The target is a BrnT family toxin from Caulobacterales, and the sequence used here may be just one domain of the protein. Its designed partner is a minibinder of 63 residues.

Target sequence: MKVGFDPGKDASNRAKHGLSLADADLGDWKAAFIALDDRRDYGEFRWYAYLPIDGRVHVAIYTERGDVTWMISLRRANAREVRKYDELRRR

Starting binder sequence: QSNLRLKDEGNYLIVTIKGGPEYTINKGQPSLETVRLIKKIRDLLSEKDKKIFWEKIKQINKQ

Structure prediction before any mutation:
């Protein structure tokens, strides 16, 4: 897949979460659960995904720009989010 | 008037833009393909119609 991001956002994400936004390309998007991020009107559609990367569930915030998955943030899922992912997988 | 027509048809949302093609959005769990289609449709809409479309997608996502 094609992954893009702002270098400044990538630096911030690494500082906050210990992950590069580029790591989303390693994710298992076929196993991801994607939902609209409707917390406010961003002027564009934003999406969040429970995304497995190397067997660990992550939370990705992203938008689409053409055929590029434009990453905004990426972090490891907390225990509640892992349980939610496991619940969604059983459906 | 709005050039956007939205029709709920079971598990699908049918999107028609006046003078343009018809698009079909699956209402189920979004895939990357569905997300990209939603972006494509939004980019074709007037600012007024973008807001209408946003509210509809938000409604579907909560189901």
């Amino acid at each position: 897949m094609k992954v893009g991001f702002d270098p400044g956002k990538d630096a911030s994400n690494r500082a906050k979460h210990g992950l590069s936004l580029a790591d989303a390309d390693l994710g298992d998007w076929k196993a991801a659960f994607i939902a609209l991020d409707d917390r406010r009107d961003y002027g564009e559609f934003r999406w969040y995904a429970y995304l497995p990367i190397d067997g660990r569930v992550h939370v990705a915030i992203y938008t689409e720009r053409g055929d590029v998955t434009w990453m905004i943030s990426l972090r490891r899922a907390n225990a509640r989010e892992v349980r939610k992912y496991d619940e969604l997988r059983r459906r | 008037q709005s050039n956007l027509r939205l029709k709920d048809e079971g598990n699908y949302l049918i999107v028609t833009i006046k003078g343009g093609p018809e698009y079909t959005i699956n209402k189920g769990q979004p895939s990357l393909e569905t997300v990209r289609l939603i972006k494509k449709i939004r980019d074709l809409l007037s600012e007024k119609d973008k807001k209408i479309f946003w509210e509809k997608i938000k409604q579907i996502n909560k189901q």

The site on the target spans strand residues F33, I34, A35, L36, W47, Y62, E64, R65 and T69, loop residues D37, D38, G43, E44, F45 and G66, and the helical residue W29. Nothing here is measured: all structures and outcomes are computed. Each mutant is compared with the parent, meaning the best design so far. The first parent is the starting binder, which cannot be placed on the target with confidence.

Is R to N at position 36 of the binder tolerated without loss of affinity?

Prediction: No, some affinity is expected to be lost, and R36 stays. The replacement puts a short, neutral amide in place of a long, positive side chain in the first helix. Neither design has a reliable placement, so contacts cannot explain the loss.

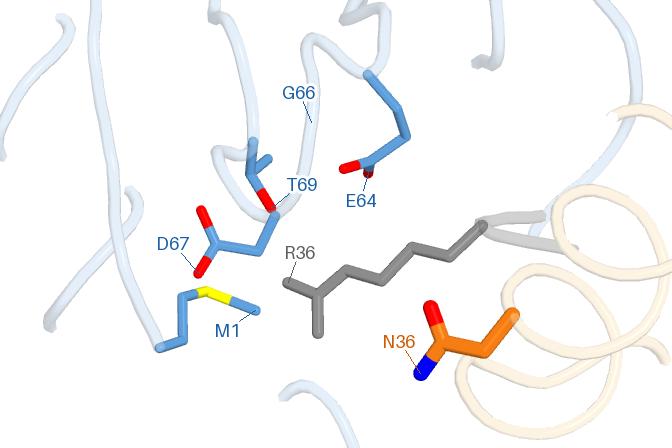
R to N at binder position 36, with the old side chain in gray, the new one in orange and target residues M1, E64, G66, D67 and T69 in blue. In every panel, a dashed line is a polar contact in that particular model; some don't hold up in repeat predictions, and the text doesn't count them.

Would the binder bind better or worse after N to I at position 61?

Prediction: Neither, it should be similar. This second-helix position turns from polar to hydrophobic, but the binding mode remains uncertain. The parent keeps N61.

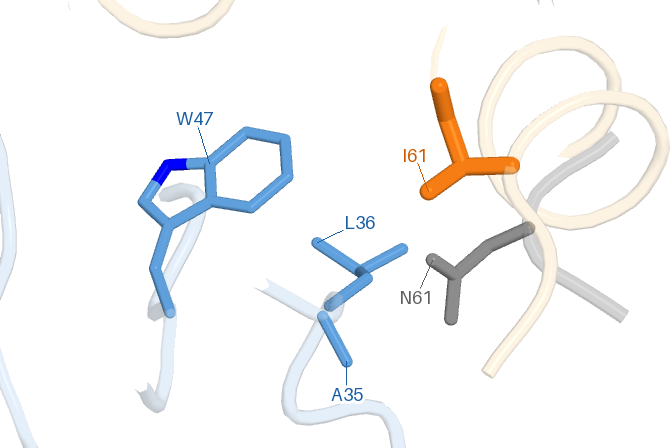
N to I at position 61, with target residues A35, L36 and W47.

If W to I at position 54 were the only difference from the parent, would binding remain the same?

Prediction: No, it is expected to decrease, so W54 is retained. The second helix may miss the broad aromatic ring, although there are no trustworthy contacts to confirm this.

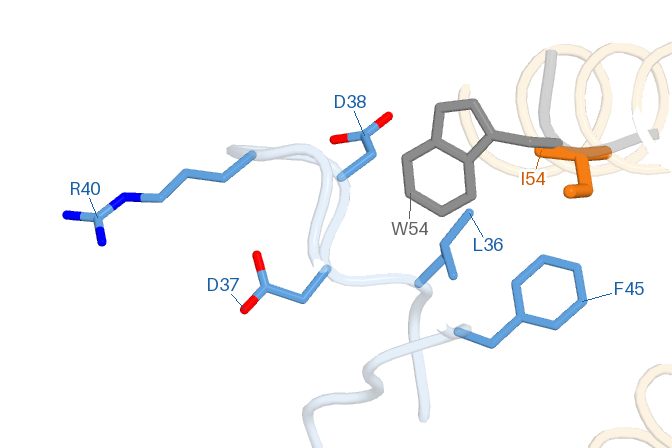
W to I at position 54, with target residues L36, D37, D38, R40 and F45.

Is F to H at position 53 likely to hurt the interaction with the target?

Prediction: Yes, it likely hurts, and F53 stays. Histidine brings a smaller, more polar ring to the second helix. With neither design docked convincingly, the cause could lie in the binder's fold or at its interface.

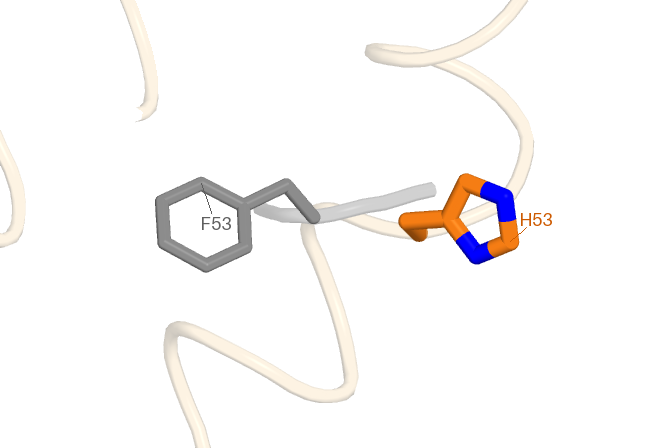
F to H at position 53, with the old binder laid onto the new pose and no target residue near enough to draw.

Can the binder take V to E at position 35 without losing affinity?

Prediction: No, modelled affinity falls, and the mutant is set aside. A small hydrophobic side chain in the first helix becomes negatively charged, and the binder's placement is unresolved both before and after.

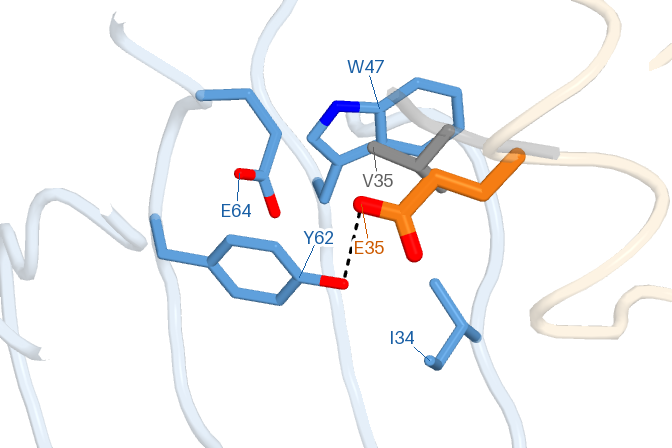
V to E at position 35, with target residues I34, W47, Y62 and E64.

Would binding be better or worse after I to V at position 57?

Prediction: Neither, it should be about the same. Valine is one carbon smaller and keeps this second-helix position branched and hydrophobic, which may be why little changes. The docking stays uncertain, and I57 remains.

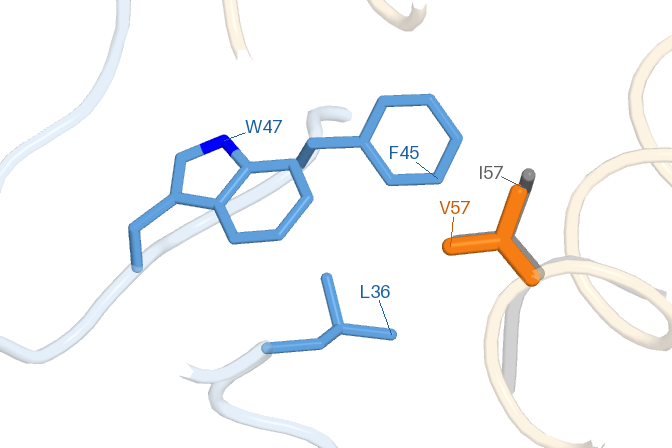
I to V at position 57, with target residues L36, F45 and W47.

With V to R at position 35 as the only change, would binding stay the same?

Prediction: No, it should decrease, so V35 is kept. Again there are no dependable contacts to read. Since both charges fare worse than valine, a reasonable inference is that this position prefers a compact, nonpolar group.

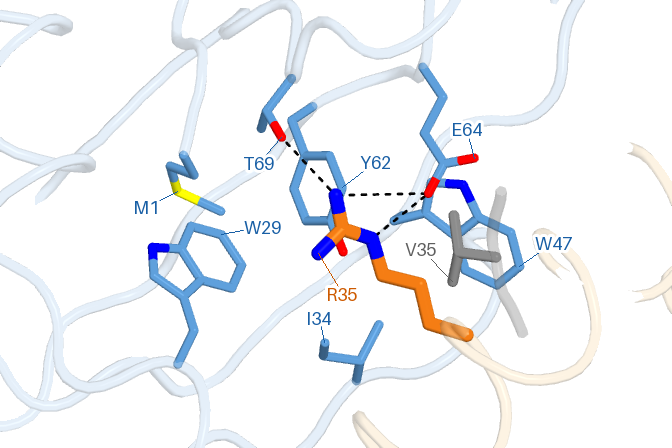
V to R at position 35, with target residues including I34, W47, Y62 and E64.

Is L to P at position 32 likely to harm the interaction?

Prediction: No, it should actually help, and this mutant becomes the parent. The binder now takes up a well-defined position, with its P32 resting against target W29 and I34. Proline often disrupts the middle of a helix but suits its beginning, where this residue sits. Its rigid ring may steady the first helix while offering a hydrophobic surface to the target.

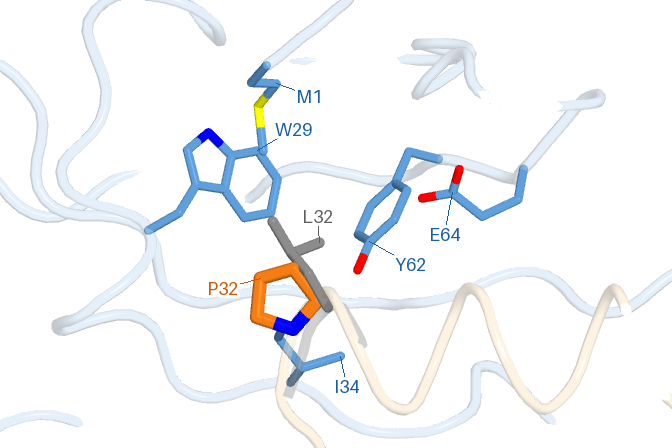
L to P at position 32, with target residues M1, W29, I34, Y62 and E64.

Is S to P at position 31 tolerated with affinity intact?

Prediction: No, computed affinity drops sharply, and S31 stays. In the parent, this loop serine only grazes target I34, yet the mutant loses its defined placement. The likely problem is the backbone: a proline between binder P30 and P32 may prevent the loop from adopting the shape it needs.

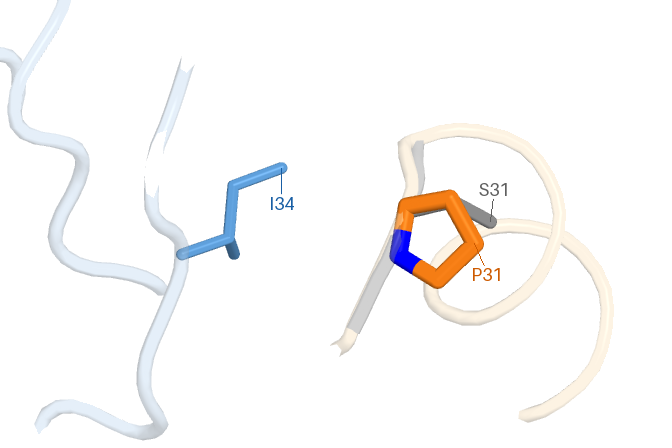
S to P at position 31, with the mutant laid onto the parent's pose beside target I34.

Would the binder bind better or worse after Q to L at position 29?

Prediction: Worse, apparently, so Q29 is retained. This loop glutamine lies against target F33 and forms a hydrogen bond to the backbone of target I34. Leucine's side chain cannot form such a bond, which may explain why the mutant no longer docks reliably.

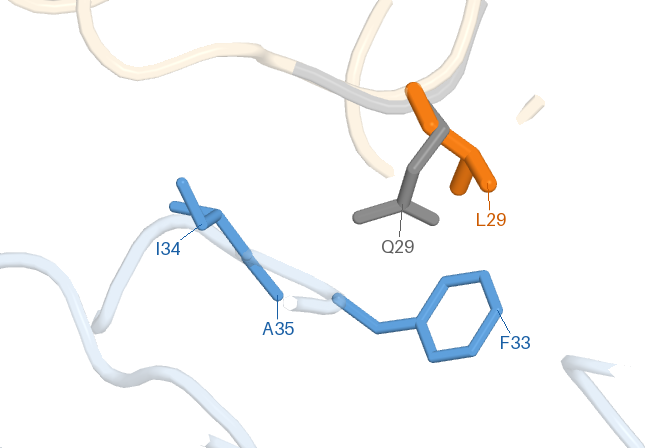
Q to L at position 29, with target residues F33, I34 and A35.

If only K to N at position 58 separated mutant from parent, would binding be unchanged?

Prediction: No, it is expected to decrease greatly, and K58 stays. From the second helix, the lysine touches target L36 and D38, whereas with asparagine the whole placement becomes uncertain. Lysine plausibly suits both neighbours, offering a long carbon chain to the leucine and a positive charge near the aspartate.

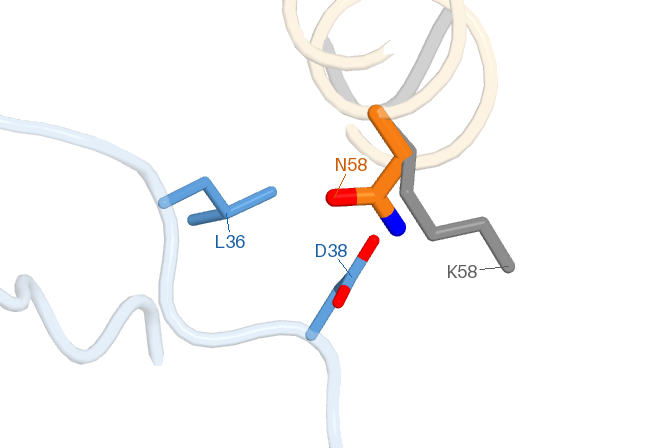
K to N at position 58, with the mutant laid onto the parent's pose beside target L36 and D38.

Is W to Y at position 54 likely to weaken the interaction?

Prediction: No, it should strengthen it, and Y54 joins P32 in the parent. Both rings sit against target L36 and F45, so the contacts do not explain the gain. Given the earlier loss with isoleucine, an aromatic ring may be preferred here, with the smaller tyrosine fitting more easily.

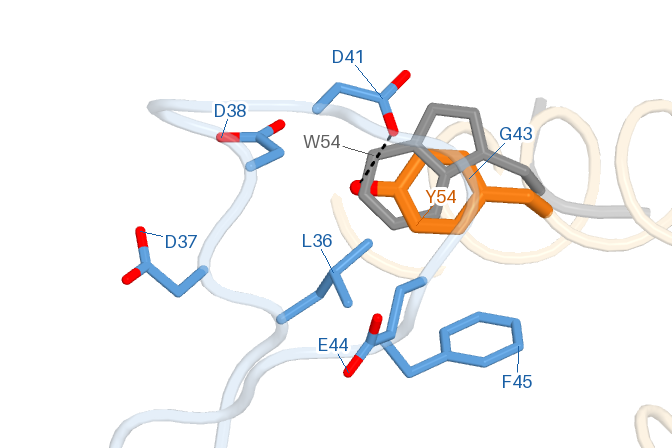
W to Y at position 54, with target residues including L36, D38 and F45.

Is R to W at position 42 accepted without a cost in affinity?

Prediction: Yes, and modelled affinity even improves, so W42 is carried forward. In the first helix, arginine contacts target F45 and forms a hydrogen bond to the backbone of target G43. Tryptophan gives up that bond but still meets F45. Its broad ring probably makes a good enough partner for the phenylalanine to outweigh the loss.

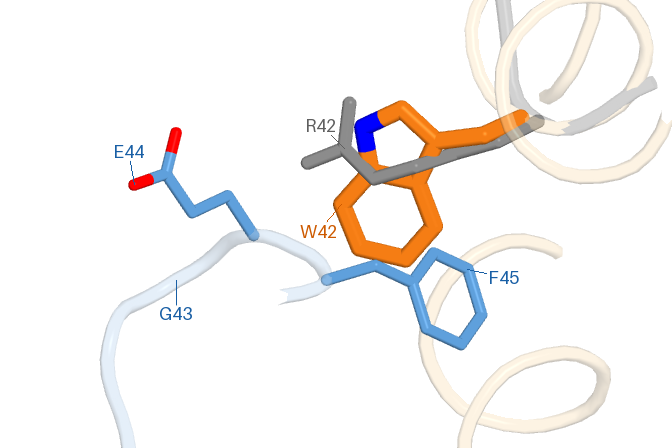
R to W at position 42, with target residues G43, E44 and F45.

Would binding be stronger or weaker after Y to K at position 54?

Prediction: Weaker, apparently, and Y54 stays. Lysine still touches target F45 and gains a salt bridge to target D41, but tyrosine's contact with target L36 disappears. The charge pair seems a poor exchange for aromatic packing.

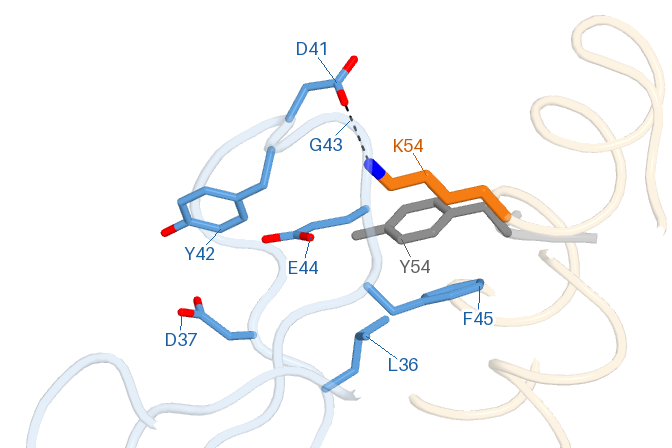
Y to K at position 54, with target residues including L36, D41 and F45.

If I to K at position 57 were the sole replacement, would binding hold steady?

Prediction: No, it should fall steeply, so I57 is kept. Either side chain reaches target F45, but the surrounding interface shifts. Binder P32 leaves target W29, and binder Y54 and K58 both leave target L36. New contacts join binder P30 to target W47 and binder W42 to target E44, while binder Y54 hydrogen-bonds to the backbone of target Y42. Valine's earlier tolerance, albeit in an uncertain complex, suggests that the trouble is a long, charged group in a hydrophobic spot.

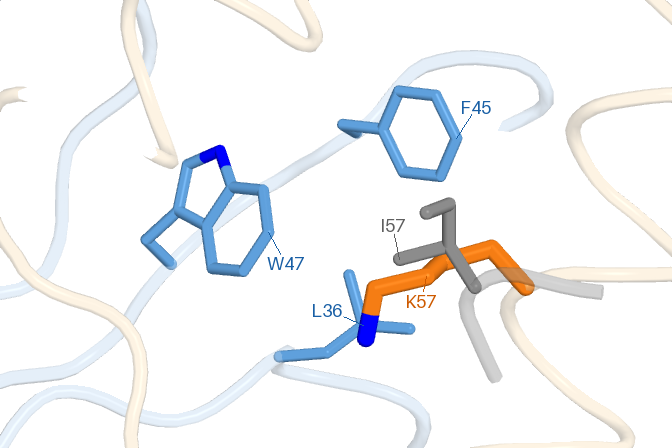
I to K at position 57, with target residues L36, F45 and W47.

Is V to K at position 35 likely to hurt the interaction?

Prediction: Yes, it likely hurts a great deal, and V35 stays. Like valine, lysine lies against target W47, Y62 and E64, and it adds a hydrogen bond to Y62 and a salt bridge to E64. Elsewhere, binder Q29 and P30 gain packing against target I34 and W47 respectively, and binder R36 moves from target E64 to G66. However, binder P32 loses both target W29 and I34. Making room for a long, charged side chain seems to displace useful packing, which would also fit the losses with glutamate and arginine.

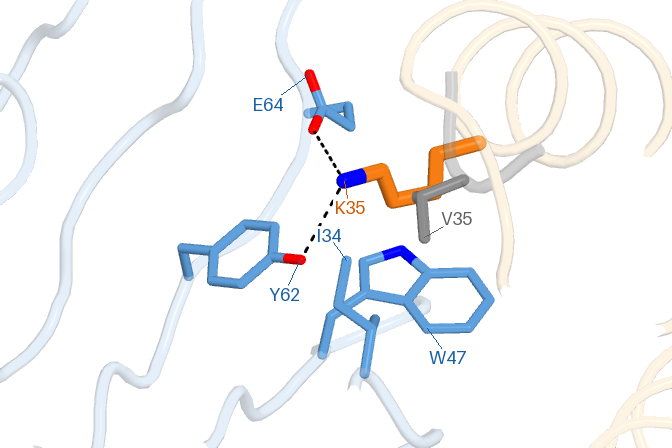
V to K at position 35, with target residues I34, W47, Y62 and E64.

The best design overall carries L to P at position 32, R to W at position 42 and W to Y at position 54. It is predicted to bind far better than the starting binder, and its interface is modelled with confidence.

Final binder sequence: QSNLRLKDEGNYLIVTIKGGPEYTINKGQPSPETVRLIKKIWDLLSEKDKKIFYEKIKQINKQ

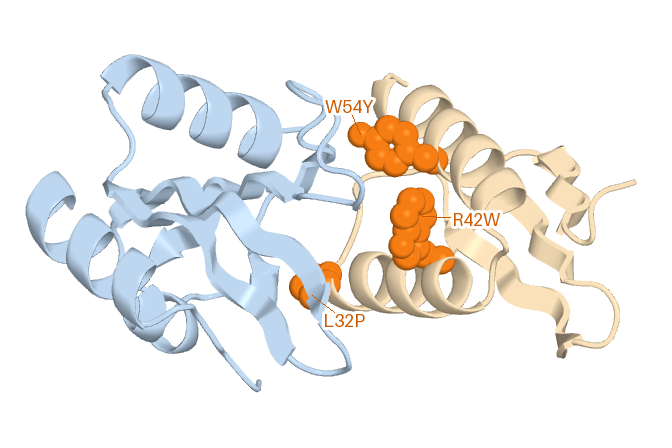
The whole final complex, with the target in pale blue, the binder in pale orange and side chains that differ from the start as orange spheres.

For this target, the predictions favor hydrophobic packing supported by hydrogen bonds to the target backbone. Target F45 gathers binder I38, W42, F53, Y54 and I57, with aromatic rings preferred at 42, 53 and 54 and a branched, nonpolar side chain at 57. In the first helix, the favored choices are proline at 32, against target W29 and I34, and a compact valine at 35, against target W47, Y62 and E64.

Around these positions, the predictions favor keeping binder Q29 for its bond to the backbone of target I34, R36 beside target E64, and K58 across target L36 and D38. Binder N61 bonds to the backbone of target L36, though its importance is not established. They disfavor charges at binder positions 35, 54 and 57, asparagine at 36 or 58, and proline at 31. A new salt bridge or hydrogen bond is no assurance of better predicted binding when hydrophobic contacts are lost along with it.